Editing a minibinder against an Lrp/AsnC family regulator from Dasania

The binder covers an exposed β-strand on its target, an Lrp/AsnC family transcriptional regulator from Dasania, together with a neighbouring helix rich in acidic side chains. The strand is polar at one end and hydrophobic at the other.

Target sequence: MTGTDELDRKIIDLLTTNSRESITQLAAALGVSRATVQERIRRLEKSRVIQSYTININPDYQRNLVSAHAMIAVDPKRNREVCNQLKKIPAIKSLYSVNGDYDVIAMLQEPTTEELDVQLEEIGCMEGVTRTSTLILLSKLL

Starting binder, 66 residues: SSDYGYYISFDDYNFANDIEYLEELIEEIEEIMEYMKENGADPRAYEIAKGFRDLKKRRLERLRAA

A model of the two together, with the target as the first chain:
Amino acid sequence: MTGTDELDRKIIDLLTTNSRESITQLAAALGVSRATVQERIRRLEKSRVIQSYTININPDYQRNLVSAHAMIAVDPKRNREVCNQLKKIPAIKSLYSVNGDYDVIAMLQEPTTEELDVQLEEIGCMEGVTRTSTLILLSKLL
Amino acid sequence: SSDYGYYISFDDYNFANDIEYLEELIEEIEEIMEYMKENGADPRAYEIAKGFRDLKKRRLERLRAA
């Protein structure tokens, strides 16, 4: 990540807040020329500091997904194998290696409680998974 | 933020077809559902809990009939 400076960081911050801000708006906010902003954005994209642009959809316009947080304990001899299998599961939206009584934490989302339950059961039955502790997320407070 | 009354915890999925485990889990979910009802929880949260309770009840019924 070397090669980004303070101006690059400010550009990233503004685009993170609103990626639809125009070059003109960014230039005005940052006190630099449009050409400068354009060049910096091109460089950030080419270097893949900016990897992609995406949208957030209001849940009211889509099916409400059912979410779970799974902590997964793994036989040390099979850790790599289990993690590689977990990475292939589309329902897993984030996956972290953690420290403590568990080795992996995963966030899962499925359209229905039945689909979520099936997926959680399959994870728990994987060879090498020794224990799971799962929290079904019932309400979002923020 | 603490949300102690608004989640369902599952341990050890190796017991997914264990009748005693399912009975205990269903009782836990029903206690959570009753708590939500008494405390005016979000109806969506109640419906998710009910969905899981109903799923586990159906599995328990199938295991008992086998």

All structures here are predicted, and every outcome comes from scoring their interfaces rather than from measurement. Each mutant is made from the running best, initially the starting binder, and compared with it. Edits carry forward only where stated.

1. Ile8Ser + Ser9Lys + Leu55Phe. Binder Ile8 pairs its backbone with target Ile136 and rests against Ile136 and Leu138. Ser9 grazes the target strand, and Leu55 lies against target Glu114 and Asp117. Predicted binding is weaker. The mutant cannot be placed on the target reliably, so its contacts are unknown and no single edit can be blamed.

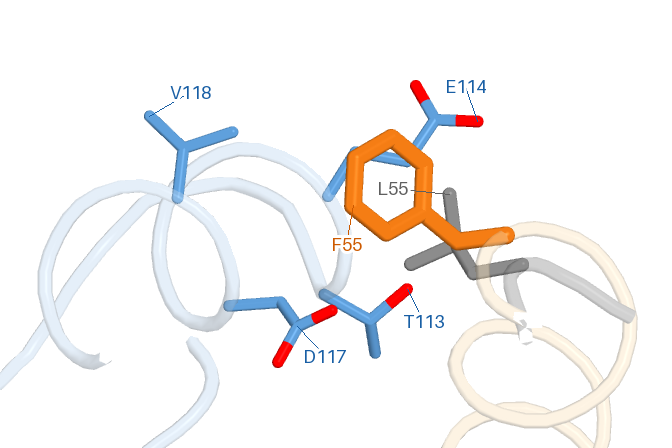
Leu55Phe, with the old side chain gray, the new one orange, and target Thr113, Glu114, Asp117 and Val118 blue. These views use one predicted model apiece and draw its polar contacts as dashes; the description keeps to bonds found in a majority of the models.

2. Arg44Met + Phe52Leu + Lys56Ala. On the binder's second helix, Arg44 touches target Asn64, Phe52 covers target Thr113, Leu116 and Ile136, and Lys56 forms a salt bridge with target Asp117. The modelled interface deteriorates. Met44 still meets Asn64, but Leu52 misses Leu116 and Ala56 loses the bridge. Either loss could contribute.

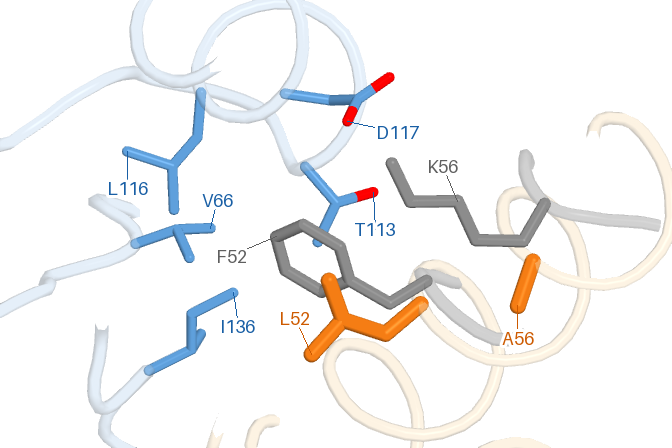
Phe52Leu and Lys56Ala with target Thr113, Leu116, Asp117 and Ile136.

3. Gly5Ala. This binder loop glycine has no lasting target contact. The score is essentially unchanged. Alanine makes none either, and the contact shifts elsewhere seem to balance.

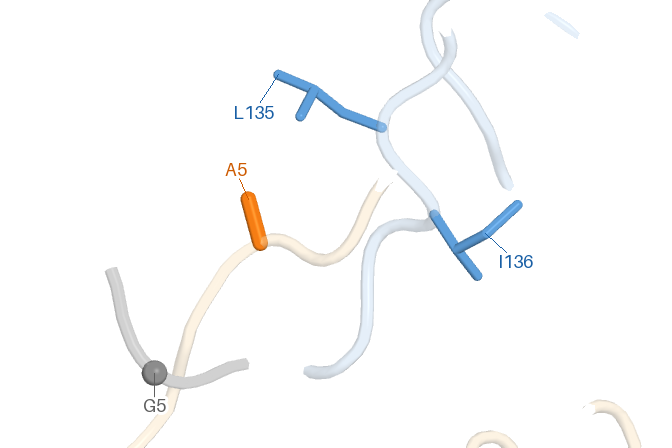
Gly5Ala with target Leu135 and Ile136, the old binder overlaid on the new pose.

4. Asp3Met + Tyr13Trp + Phe52Glu. In the binder's loops, Asp3 touches target Leu141 and Tyr13 meets target Leu120 and Glu121, while Phe52 spans the target's helix and strand. Predicted binding is about the same. Met3 and Trp13 have no steady partners, and Glu52 keeps only target Ile136. The contacts do not explain why these losses are tolerated.

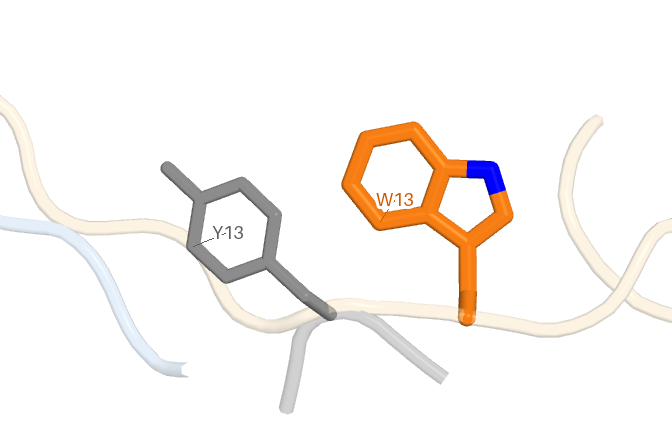
Tyr13Trp, the old binder overlaid on the new pose, with no target residue near enough to draw.

5. Ile8Asn. Binder Ile8 supplies both strand pairing and hydrophobic contact around target Ile136. The mutant is inferior by the score. Asn8 only brushes target Leu135, and binder Tyr6 and Phe10 also lose their backbone hydrogen bonds. A hydrophobic, strand-favouring residue here probably holds the paired strands in register.

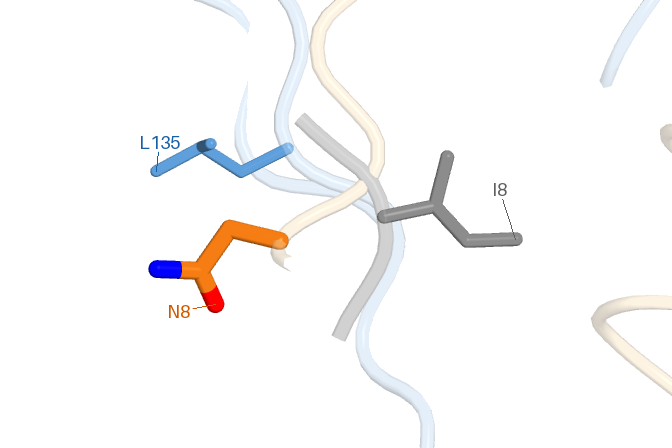
Ile8Asn with target Leu135, the old binder overlaid on the new pose.

6. Phe10Tyr. Binder strand residue Phe10 pairs with the backbone of target Thr134 and lies against Thr134 and Ile136. The modelled interface holds steady. Tyrosine keeps these contacts, suggesting that the ring does the work and the hydroxyl adds little.

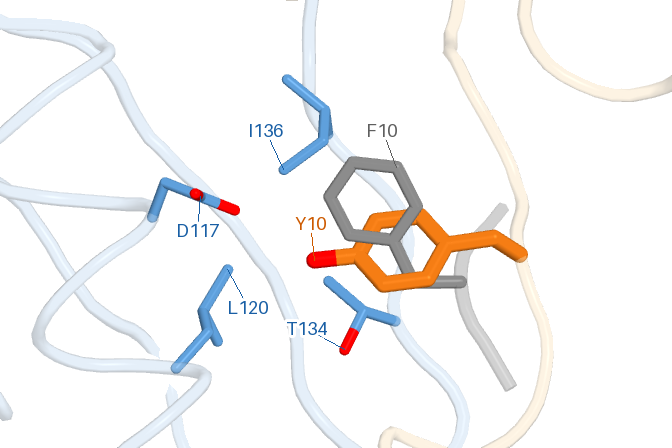
Phe10Tyr with target Asp117, Leu120, Thr134 and Ile136.

7. Gly5Ala + Ser9Asn + Asn14Arg. Binder Gly5 has no steady partner, Ser9 skims target Thr134 and Leu135, and loop residue Asn14 skims target Gly124, Cys125 and Thr130. Predicted binding is stronger, and this becomes the running best. Ala5 stays free, while Asn9 settles against Leu135. Arg14 lies along target Gly124, Thr130 and Arg131 and hydrogen-bonds to the Thr130 backbone. Nearby, binder Asp12 rearranges its bonds to target Thr132. Arginine's reach plausibly helps, although this mutant does not separate the edits.

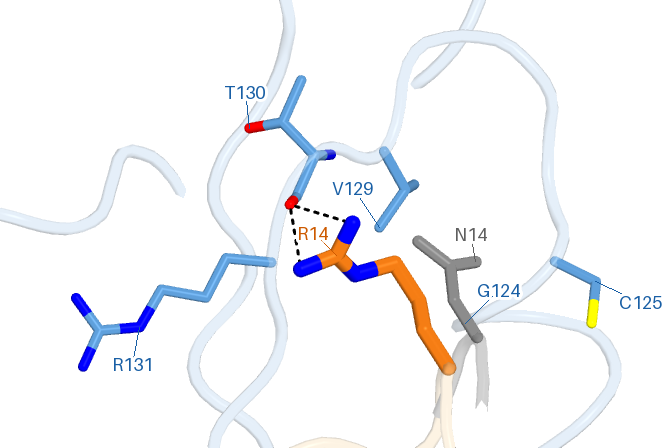
Asn14Arg with target Gly124, Cys125, Thr130 and Arg131.

8. Asp12Glu + Arg14Phe + Leu55Met. Binder Asp12 hydrogen-bonds to target Thr132, Arg14 bonds to the target backbone at Thr130, and Leu55 rests on the acidic helix. The modelled interface deteriorates sharply. Glu12 holds Thr132 only backbone to backbone and Phe14 has no steady contact, though Met55 adds target Thr113. Loss of the loop's side-chain hydrogen bonds is a likely cause.

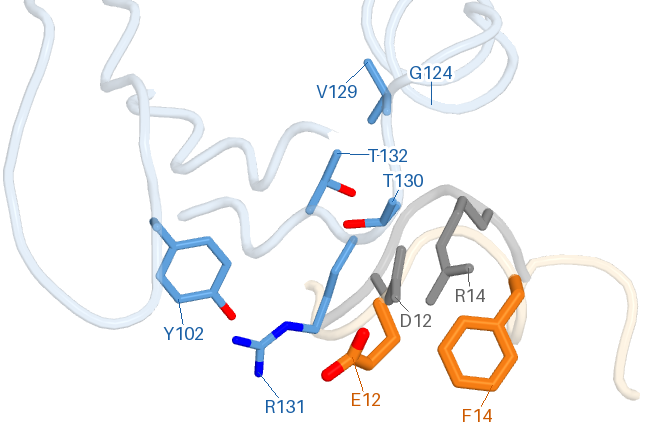
Arg14Phe and Asp12Glu with target Gly124, Thr130, Arg131 and Thr132.

9. Tyr6His + Asp42Glu + Phe52Ile. Binder Tyr6 pairs with target Leu138 and touches Leu141, loop residue Asp42 grazes target Ser139, and Phe52 meets target Val66, Thr113 and Ile136. The result is inferior by the score. His6 and Glu42 preserve the old contacts, but Ile52 loses Val66, and binder Tyr13, Asn17 and Arg59 lose contacts with the acidic helix. Looser seating there may be responsible.

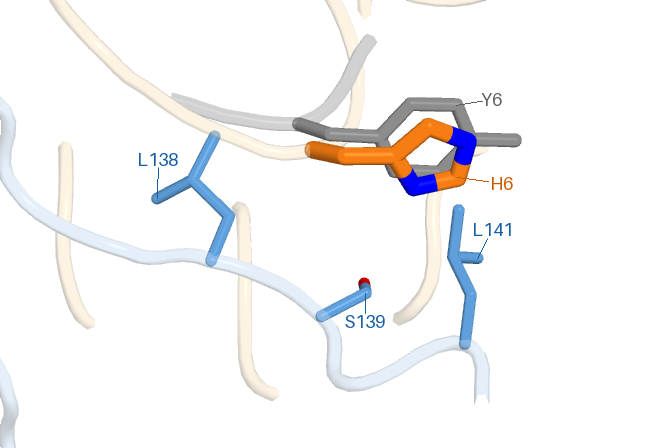
Tyr6His with target Leu138, Ser139 and Leu141.

10. Arg14Glu. Binder Arg14 stretches along target Gly124, Thr130 and Arg131. With its charge reversed, predicted binding is weaker. Glu14 scarcely reaches Thr130, and binder Asp12 and Tyr13 lose contacts too. Glutamate is shorter and cannot donate a hydrogen bond to a backbone carbonyl, which probably matters here.

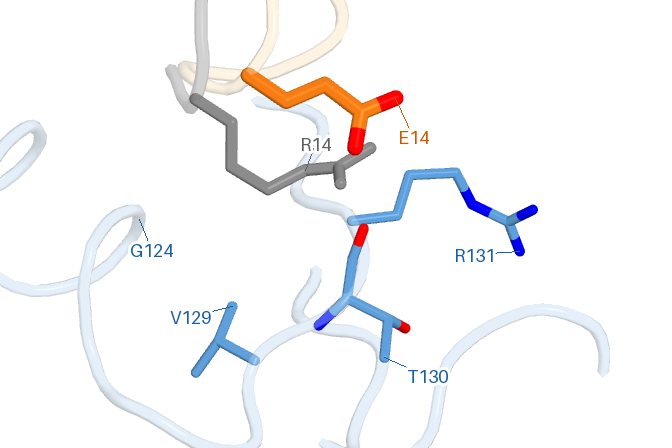
Arg14Glu with target Gly124, Val129, Thr130 and Arg131.

11. Arg14His. This edit replaces the same binder arginine, bonded to the backbone of target Thr130. The modelled interface deteriorates. His14 only grazes Thr130, and binder Asp12 loses its hold on target Thr132. Histidine, like the original asparagine, can donate a hydrogen bond, so arginine's length or positive charge appears to count as well.

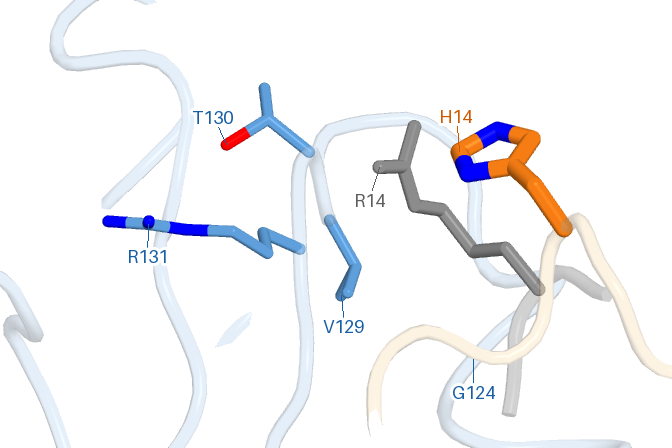
Arg14His with target Gly124, Val129, Thr130 and Arg131.

12. Arg44Asn. In the running best, binder Arg44 makes only glancing contact with target Asn64. The score stays about level. Asn44 brushes target Arg63 and Asn64, apparently exchanging one marginal contact for another.

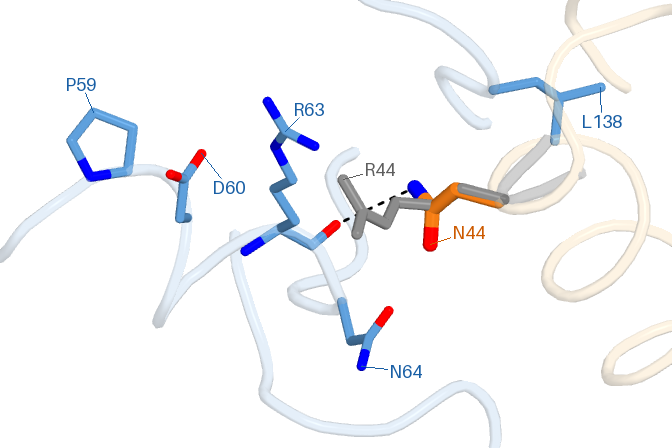
Arg44Asn with target Arg63, Asn64 and Leu138.

13. Arg44Pro. The binder helix residue that skims target Asn64 now becomes proline. Predicted binding is effectively unchanged. Pro44 lightly touches target Arg63. Proline often disrupts helices, but this position is near the helix's start, where it is probably easier to accommodate.

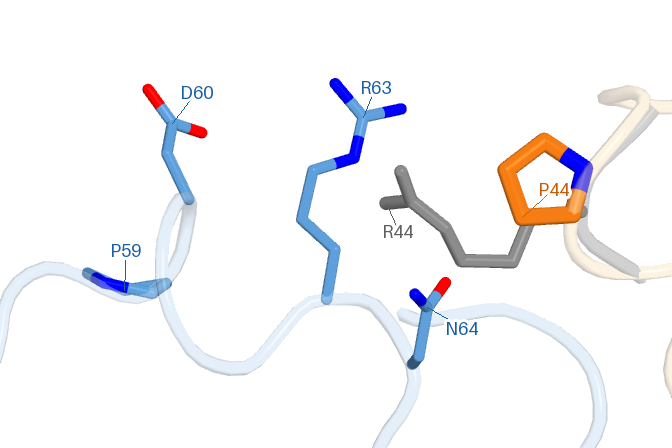
Arg44Pro with target Pro59, Asp60, Arg63 and Asn64.

14. Met36Leu. Met36, on the binder's first helix, leans on target Leu138. The mutant is superior by the score and becomes the running best. Leu36 touches Leu138 less than methionine does, so the contacts do not explain the gain. Better packing within the binder is one possibility.

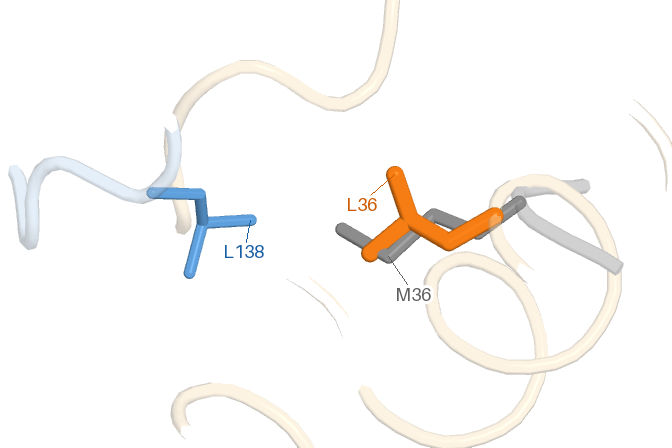
Met36Leu with target Leu138.

15. Asn9Thr. Binder strand residue Asn9 sits against target Leu135. Predicted binding is weaker. Thr9 retains that contact, but binder Asp12 loses its packing on target Thr132 and trades a side-chain hydrogen bond for a backbone one. The cost may therefore arise indirectly, in the adjoining loop.

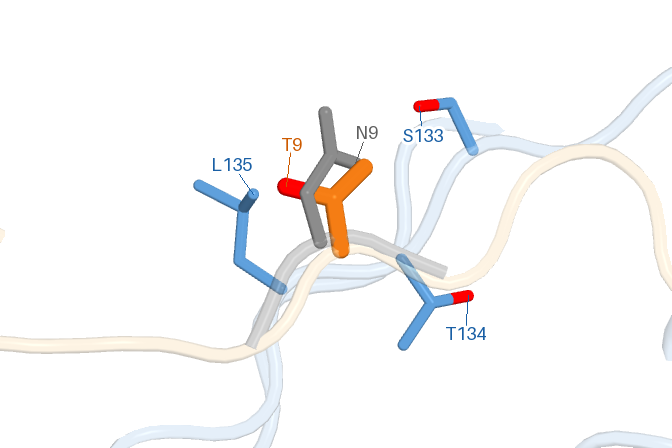
Asn9Thr with target Ser133, Thr134 and Leu135.

16. Asn17Thr. Binder loop residue Asn17 just reaches target Glu121. This mutant is inferior by the score. Thr17 has no lasting contact, and binder Asp12 again loses its packing against target Thr132. A β-branched side chain may alter the loop's shape.

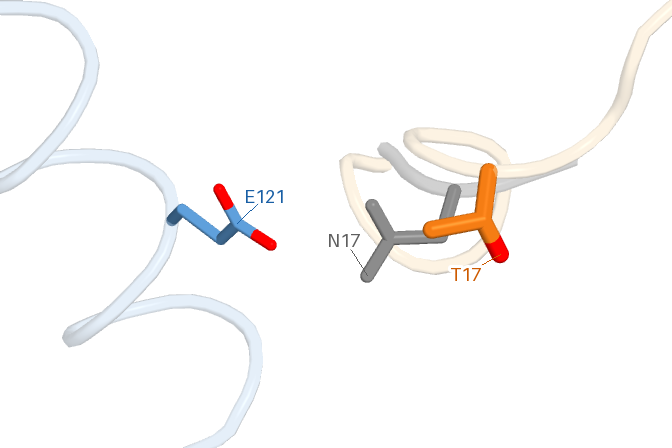
Asn17Thr with target Glu121.

17. Asp12Asn + Phe52Leu + Arg59His. Binder Asp12 bonds to target Thr132, Phe52 spans the target's helix and strand, and Arg59 forms salt bridges with target Asp117 and Glu121. Predicted binding is much weaker. Asn12 merely skims the strand, Leu52 keeps only target Ile136, and His59 has no steady partner. Binder Tyr13 also loses target Asp117 and Leu120. The large drop probably reflects several anchors loosening together.

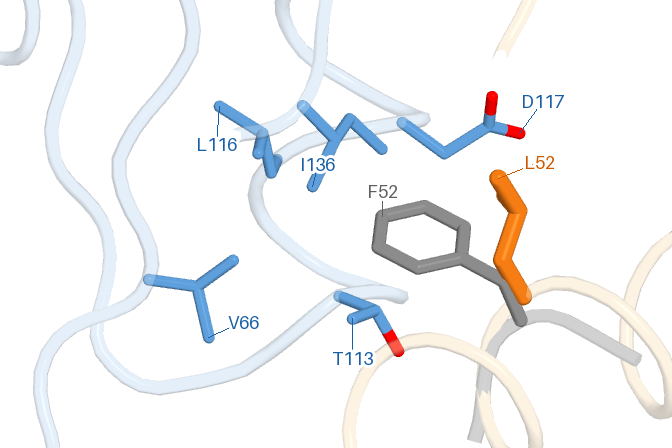
Phe52Leu with target Thr113, Leu116, Asp117 and Ile136.

18. Asp11Gly. At the end of the binder strand, Asp11 lightly contacts target Thr132, Ser133 and Thr134. The modelled interface improves, and the edit is kept. Gly11 forms a backbone hydrogen bond with the Thr134 backbone. Glycine's conformational freedom may let the strand pairing extend.

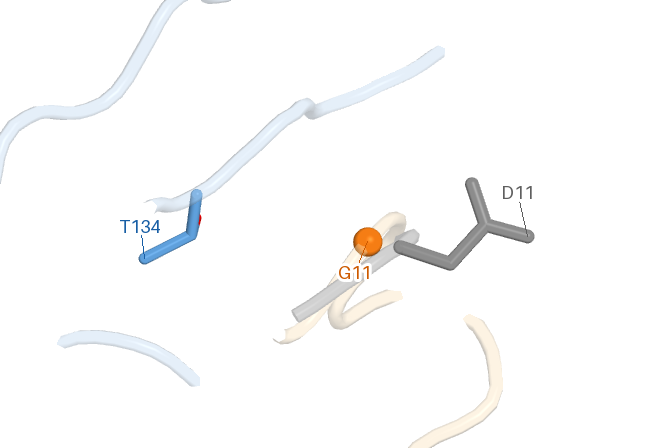
Asp11Gly with target Thr134.

The best design overall is mutant 18, which carries Gly5Ala + Ser9Asn + Asp11Gly + Asn14Arg + Met36Leu. It is far superior to the start by the score, and its interface is predicted with confidence.

Final binder: SSDYAYYINFGDYRFANDIEYLEELIEEIEEIMEYLKENGADPRAYEIAKGFRDLKKRRLERLRAA

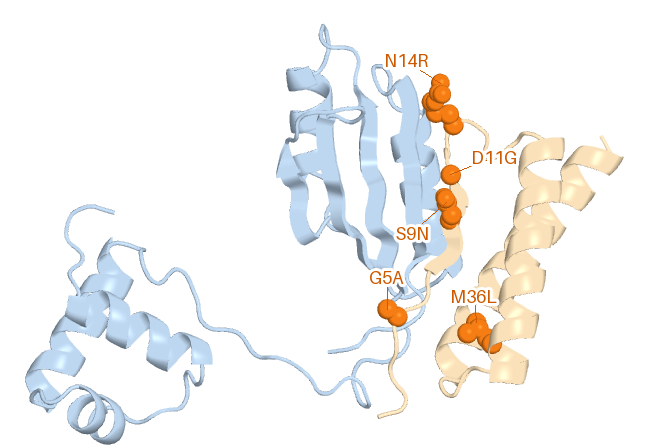
The final complex, with the target pale blue, the binder pale orange, and side chains that differ from the start as orange spheres.

The predictions favor a binder whose residues 6 to 11 pair, backbone to backbone, along target Thr134 to Leu138. In that stretch they favor hydrophobic isoleucine at 8, asparagine over threonine at 9, and glycine over aspartate at 11. Either phenylalanine or tyrosine serves at 10. In the following binder loop, Asp12 and the long Arg14 hydrogen-bond to the polar end of the target strand, and asparagine is preferred to threonine at 17.

Against the acidic target helix, the favored design places binder Tyr13, Phe52 and Leu55 for packing, and Lys56 and Arg59 for salt bridges. These positions change only in combined edits, and one mutant tolerates replacing both Tyr13 and Phe52, so their individual value is uncertain. Leucine is preferred to methionine at binder position 36, while 5 and 44 accept the single edits tried. The predictions argue against a small polar residue at 8, a shorter or acidic replacement for Arg14, and combinations that strip away the loop's hydrogen bonds or the helix's salt bridges.